The target was an MmcQ/YjbR family DNA-binding protein from Alphaproteobacteria: MSDVNSIFERLKLLAVQAGLPEVEQSTHYGTPALKVGGKAFVSVKNDETIVLAVPIDEKERLIEMAPDIYFQTDHYRGWPSLPVRIDEISDDELKMRLVAAWRFRAPKKLAATYQG

The starting design was a 94-residue minibinder: MIERVKEKLDELIEKLKEVRKKYKDRKELVKKADELFNEAEKELGEIIKKASKEEREELMDYLNDLEIVQEAVRRSGDLELAIFNIRKMISGAQ

A model of the two together, with the target as the first chain:
């Protein structure tokens, strides 16, 4: 079982391993968050859940593919954000999702420089 | 400065309710709502400029999320969902 601080350390480590540039350690509405260009691409909601930036049209696909990992509540309906069960997602998959979330939020010029 | 931002968001909600009641044509409704979002975003930007460096990061969360709601209205015309999401911004940031 993870706590919020250990989850945030896991996210920071994976972002470094993926070579994501210009990642800012911050908060998003009072929860630990990683940001790019001032925009949160992932935050730690609690000791079970992180919230990833995901385009609205991709959320349904992810939930269908891996409902044990990805889910939605009414709170996130209509938002390009997706809750993730942190204990169910592997580091490899989480790293891939962090790259995608970063690309989604990053300024276009910055995103174009990234080759991962 | 967060309380001032929340006050402006409350004002925007009330204006969007009036637009929802007044305009039945989707194109006209979206145009009027978009003008109100632009005004609110300008006001938030001025509040953020006056905020301390420590506060600006959190206050920018509100501005960025408001732009997300605005884009959703441009695509859907759904002011009910917009009002609901702005209320969540006000309460969820607490």
């Amino acid at each position: 079982m993870s706590d919020v601080n250990s989850i945030f350390e896991r996210l920071k480590l994976l972002a470094v391993q993926a070579g994501l540039p210009e990642v800012e350690q911050s908060t998003h509405y009072g929860t630990p968050a990683l940001k790019v260009g001032g925009k949160a691409f992932v935050s730690v909601k609690n000791d079970e859940t992180i919230v990833l930036a995901v385009p609205i049209d991709e959320k349904e696909r992810l939930i269908e593919m891996a409902p044990d990992i990805y889910f939605q509540t009414d709170h996130y309906r209509g938002w390009p954000s997706l809750p993730v069960r942190i204990d169910e997602i592997s580091d490899d998959e989480l790293k891939m999702r962090l790259v995608a979330a970063w690309r989604f939020r990053a300024p276009k010029k910055l995103a174009a420089t990234y080759q991962g | 400065m967060i309380e001032r931002v929340k006050e402006k968001l409350d004002e925007l909600i009330e204006k969007l309710k009036e637009v929802r009641k007044k305009y039945k044509d989707r194109k006209e409704l979206v145009k009027k709502a978009d003008e109100l979002f632009n005004e609110a975003e300008k006001e938030l930007g001025e509040i953020i400029k006056k905020a301390s460096k420590e506060e600006r990061e959190e206050l920018m969360d509100y501005l960025n999320d408001l732009e997300i709601v605005q884009e959703a209205v441009r695509r859907s015309g759904d002011l009910e969902l917009a009002i609901f999401n702005i209320r969540k911004m006000i309460s969820g940031a607490q």

The site on the target comprised strand residues Ser26 to His28, Lys35 and Lys39, loop residues Tyr29, Gly38 and Arg77 to Pro80, and helical residues including Ile56, His75 and Arg105. The binder faced it with its third and fourth helices. All structures and outcomes described here were computed, and none was measured. Each design was compared with the template, the best design up to that point.

The binder with aspartate in place of Asn64, on its third helix, was predicted to bind more weakly than the template. The asparagine had rested against target Lys39. A negative charge might seem to suit that neighbour, but the variant had no reliable pose to explain the loss.

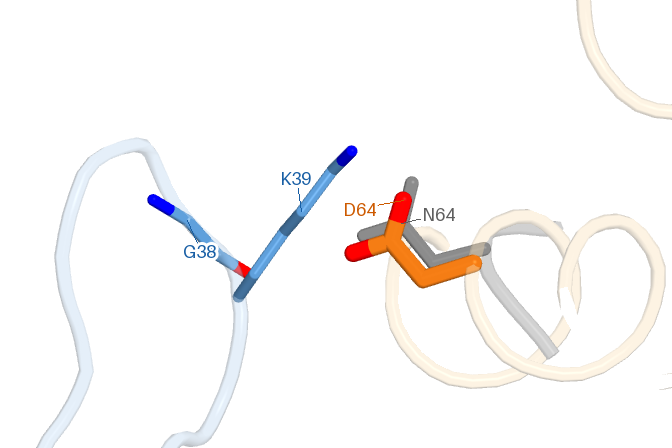
Aspartate in place of Asn64 near target Gly38 and Lys39, with the old side chain gray, the new one orange and target residues blue. These views use one predicted model apiece and draw its polar contacts as dashes; a bond that most other predictions lack is treated as absent in the text.

Leucine in place of Asp61, with isoleucine in place of Leu81, made predicted binding weaker. Asp61, on the third helix, had lain against target His28 and Tyr29, hydrogen-bonded with Tyr29 and formed a salt bridge with Lys35. Leu81, on the fourth, had touched target Gly78. The new pose was uncertain, but leucine's inability to form the salt bridge was a plausible cause.

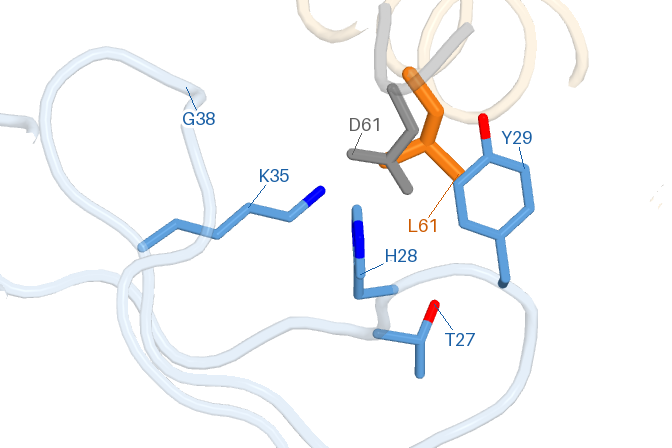
Leucine in place of Asp61, near target His28, Tyr29 and Lys35.

Phenylalanine in place of Ala72, with leucine in place of Met89, seemed to help binding in the model. Ala72 had made no lasting contact from the third helix, whereas phenylalanine reached target Gly78. On the fourth helix, Met89 had only grazed target Tyr29, whereas leucine settled against Trp79. Binder Asn85 also gained a hydrogen bond to the backbone of target Arg77. Either replacement could have helped by burying nonpolar surface, and both entered the template.

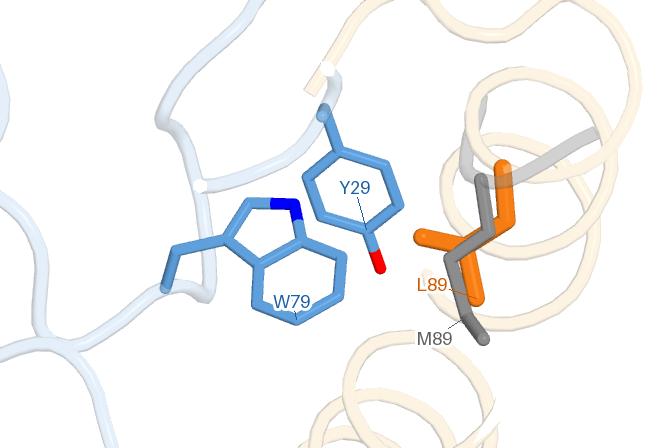
Leucine in place of Met89, near target Tyr29 and Trp79.

Relative to the template, asparagine in place of Asp65 and arginine in place of Leu89 greatly weakened the predicted association. Asp65, on the third helix, had hydrogen-bonded to target Tyr29 and lain against both it and Trp79, which Leu89 also touched. No dependable pose emerged. Removing one charge and adding another beside these rings may each have been costly.

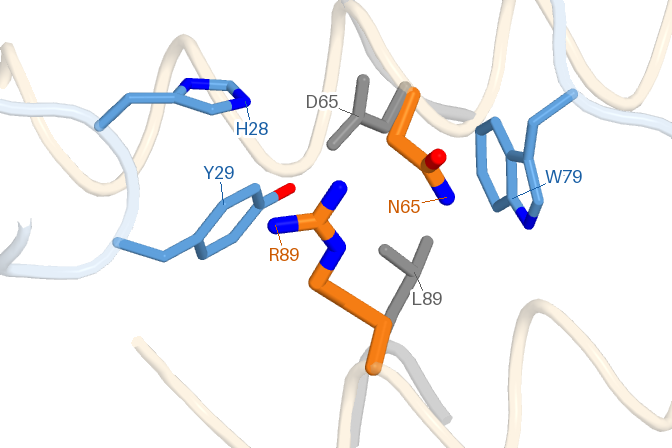
Asparagine in place of Asp65 and arginine in place of Leu89, laid onto the earlier pose near target Tyr29 and Trp79.

With lysine in place of Asp61 and tryptophan in place of Asp65, the binder was computed to be far weaker than the template and could not be placed with confidence. Lysine would have brought like charge toward target Lys35, and tryptophan may have been too bulky for the space by Tyr29 and Trp79.

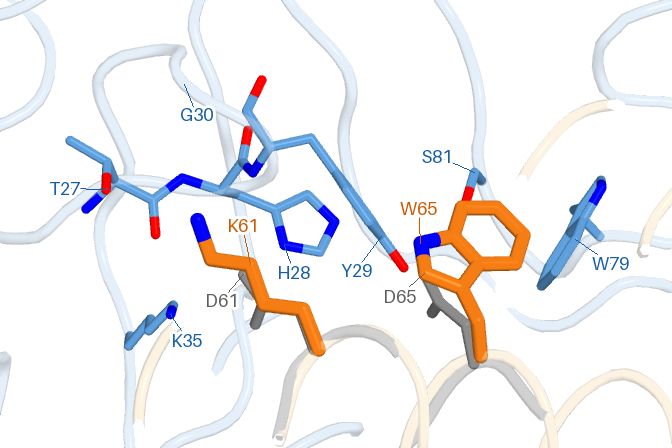
Lysine in place of Asp61 and tryptophan in place of Asp65, laid onto the earlier pose near target Tyr29, Lys35 and Trp79.

Isoleucine in place of Asn85 made predicted binding much weaker. From the fourth helix, the asparagine had touched target Trp79 and hydrogen-bonded to it and to the Arg77 backbone. Although the variant's pose was unresolved, this single replacement suggested that the loop needed a polar partner, which hydrocarbon could not supply.

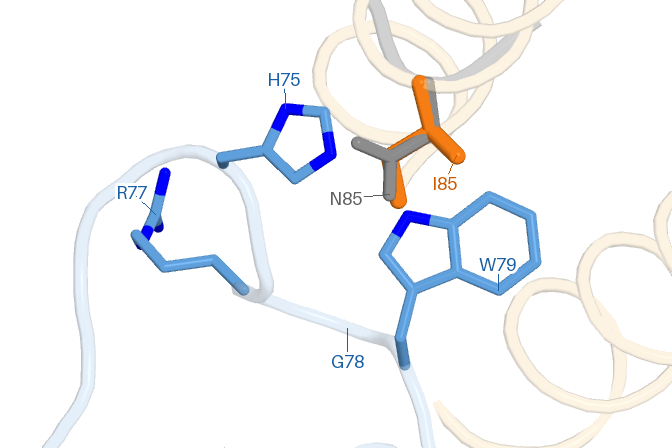
Isoleucine in place of Asn85, laid onto the earlier pose near target Arg77 and Trp79.

Glutamine in place of Asn64, with methionine in place of Ile68, appeared to hurt modelled binding. Both third-helix positions kept their target partners, Lys39 for the former and Trp79 and Pro80 for the latter, and binder Phe72 gained contact with target Ile56. The contacts did not account for the decline.

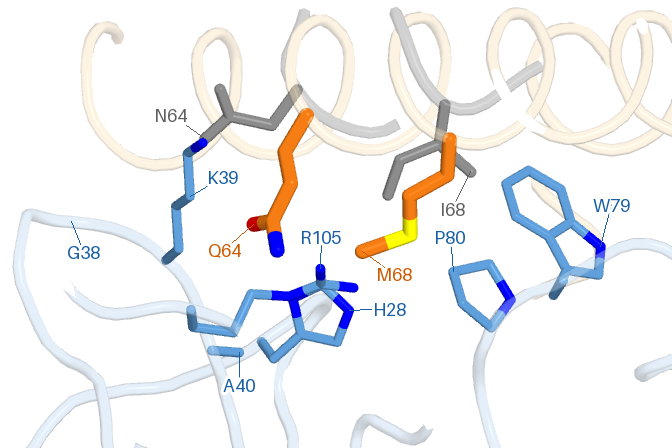
Glutamine in place of Asn64 and methionine in place of Ile68, near target Lys39, Trp79 and Pro80.

Glutamate in place of Asp61 and phenylalanine in place of Tyr62 sharply weakened the predicted association, leaving no trustworthy pose. Both replacements were conservative. Phenylalanine kept the ring that had met target Tyr29, and glutamate kept the charge, though its extra length may have misaligned the bonds to target His28 and Lys35.

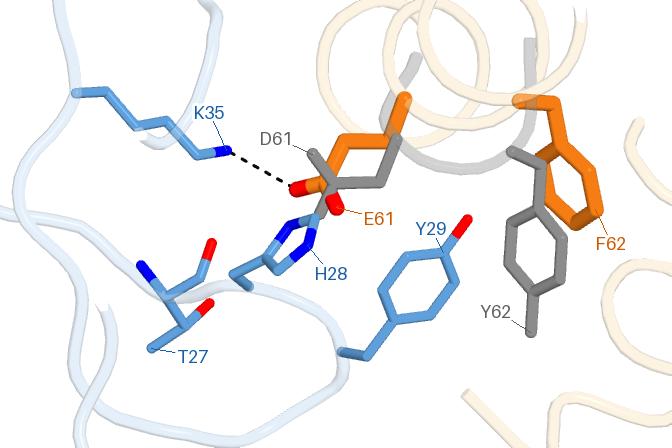
Glutamate in place of Asp61 and phenylalanine in place of Tyr62, near target His28, Tyr29 and Lys35.

The design with lysine in place of Tyr62 and valine in place of Ile68 was a weaker predicted binder than the template. It gave up an aromatic ring beside target Tyr29 and shortened the side chain against Trp79 and Pro80. Poorer packing was possible at either spot, but the pose was too uncertain to tell.

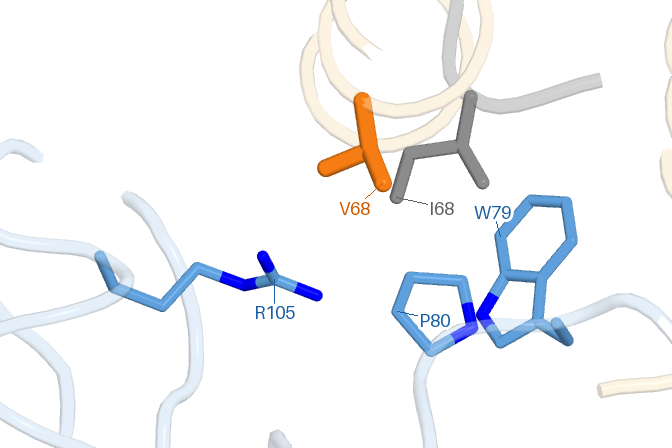
Valine in place of Ile68, near target Trp79, Pro80 and Arg105.

Aspartate in place of Asn64, this time with tryptophan in place of Phe72, made computed binding far weaker and left the pose in doubt. The aspartate had already been unfavourable alone, so any further cost of the larger ring near target Gly78 could not be separated out.

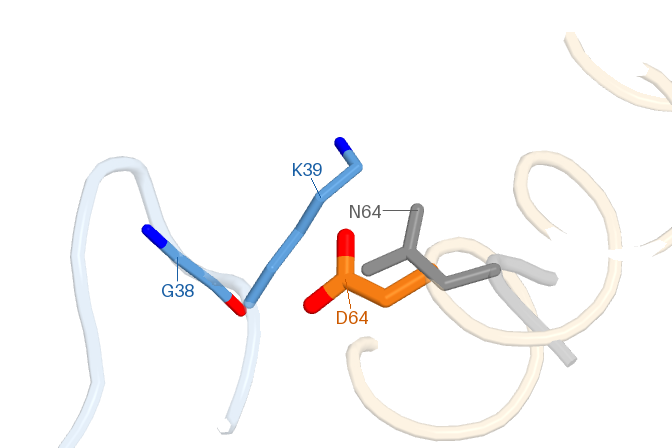
Aspartate in place of Asn64, near target Gly38 and Lys39.

Asparagine in place of Glu57, on the third helix, seemed to improve predicted binding. In the template, the glutamate had only brushed target Ser26 and Lys35. Asparagine hydrogen-bonded to both and to the backbone of Thr27. A shorter amide, able to donate as well as accept hydrogen bonds, apparently fitted these strands better. It was carried forward.

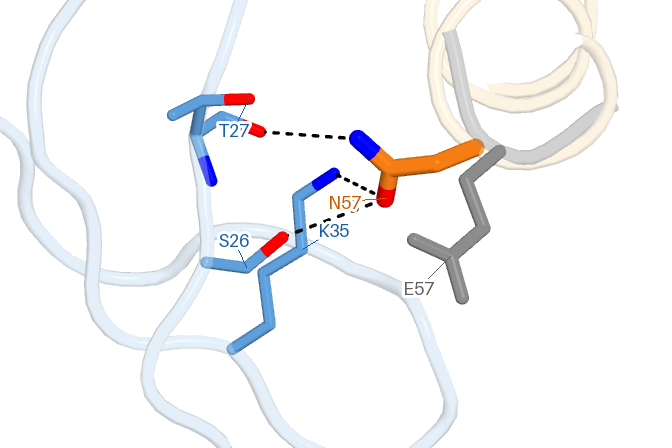
Asparagine in place of Glu57, near target Ser26, Thr27 and Lys35.

Relative to the template, aspartate in place of Ile68 and isoleucine in place of Gly92 greatly strengthened the modelled association. Aspartate preserved the packing against target Trp79 and Pro80 and added a salt bridge to Arg105. In the loop after the fourth helix, Gly92 had made no stable contact, whereas isoleucine lay against target Tyr29. Binder Phe72 also reached target Ile56. The charge pair and the added nonpolar contact could both have contributed, and this design became the template.

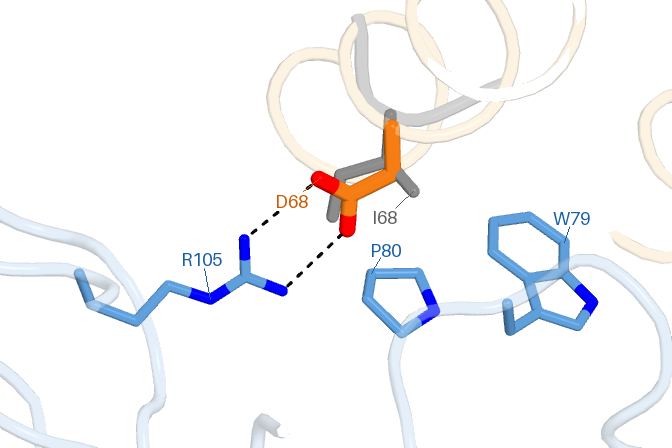
Aspartate in place of Ile68, near target Trp79, Pro80 and Arg105.

The binder with leucine in place of Glu58 and phenylalanine in place of Tyr62 was comparable to the template in predicted binding, and was not adopted. Leucine made a new contact from the third helix to target Tyr29, and phenylalanine kept the existing one. The hydroxyl of binder Tyr62 thus seemed dispensable, which pointed to Glu61 as the likelier cause of the earlier loss.

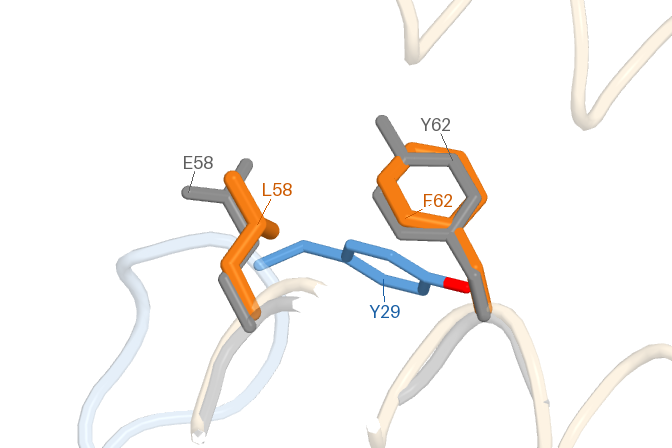
Leucine in place of Glu58 and phenylalanine in place of Tyr62, near target Tyr29.

Isoleucine in place of Leu89 made predicted binding weaker. Both isomers touched target Trp79, so the contacts gave no explanation. Branching nearer the backbone may have suited the helix or the ring less well.

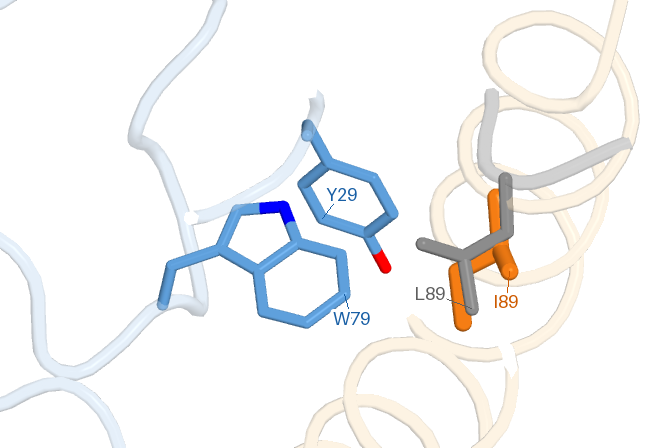
Isoleucine in place of Leu89, near target Tyr29 and Trp79.

Leucine in place of Asp68, with glutamine in place of Leu89, seemed to hurt predicted binding severely, and no reliable pose was found. The first removed the charge that had paired with target Arg105, and the second put a polar amide where leucine had met Trp79. Either could have been responsible.

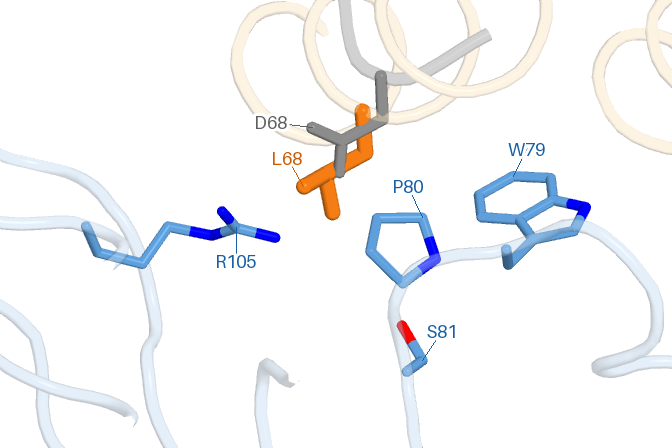
Leucine in place of Asp68, near target Trp79, Pro80 and Arg105.

Proline in place of Asp65 greatly weakened the computed association. The binder took a different pose, in which proline touched target Trp79 but had none of the aspartate's contact with Tyr29. Proline lacks a backbone amide hydrogen and may also have distorted the third helix.

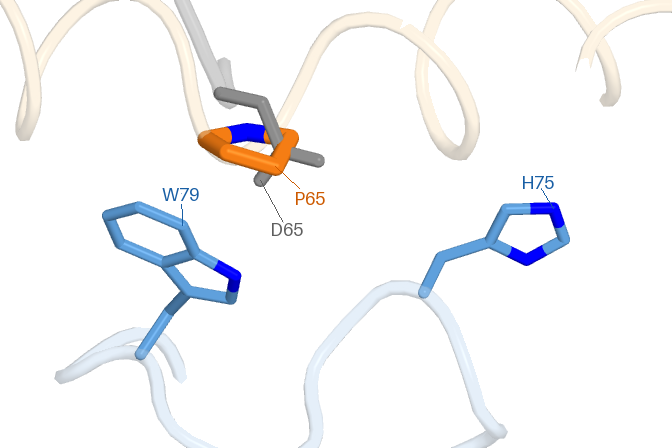
Proline in place of Asp65 near target His75 and Trp79, with the old binder laid onto the new pose.

The best design carried Asn57, Asp68, Phe72, Leu89 and Ile92. It had a confidently modelled interface and was predicted to bind far better than the start: MIERVKEKLDELIEKLKEVRKKYKDRKELVKKADELFNEAEKELGEIIKKASKEERNELMDYLNDLEDVQEFVRRSGDLELAIFNIRKLISIAQ

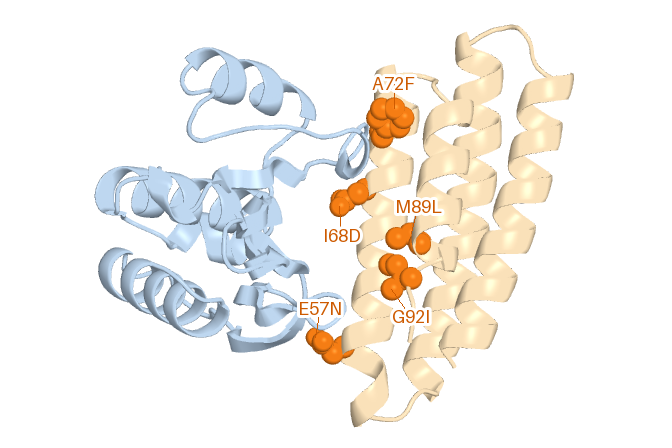
The whole final complex, with the target pale blue, the binder pale orange and side chains differing from the start shown as orange spheres.

The predictions favoured a binder that surrounded target Tyr29 and Trp79 with nonpolar side chains and met the nearby polar groups with short partners. The nonpolar set comprised an aromatic ring at binder position 62 and Ile92 against Tyr29, Val69 and Leu89 against Trp79, and Phe72 against Ile56 and Gly78. Binder Asp61 paired with target Lys35, Asp65 bonded to Tyr29, and Asp68 paired with Arg105. Asparagines served at binder position 57 for target Ser26, Thr27 and Lys35, at 64 for the Gly38 backbone, and at 85 for Trp79 and the Arg77 backbone.

The clearest things to avoid, each predicted to hurt on its own, were aspartate at 64, proline at 65, and isoleucine at 85 or 89. Paired replacements also argued, less directly, against altering the charge or length of Asp61 or Asp65, and against polar side chains at 89.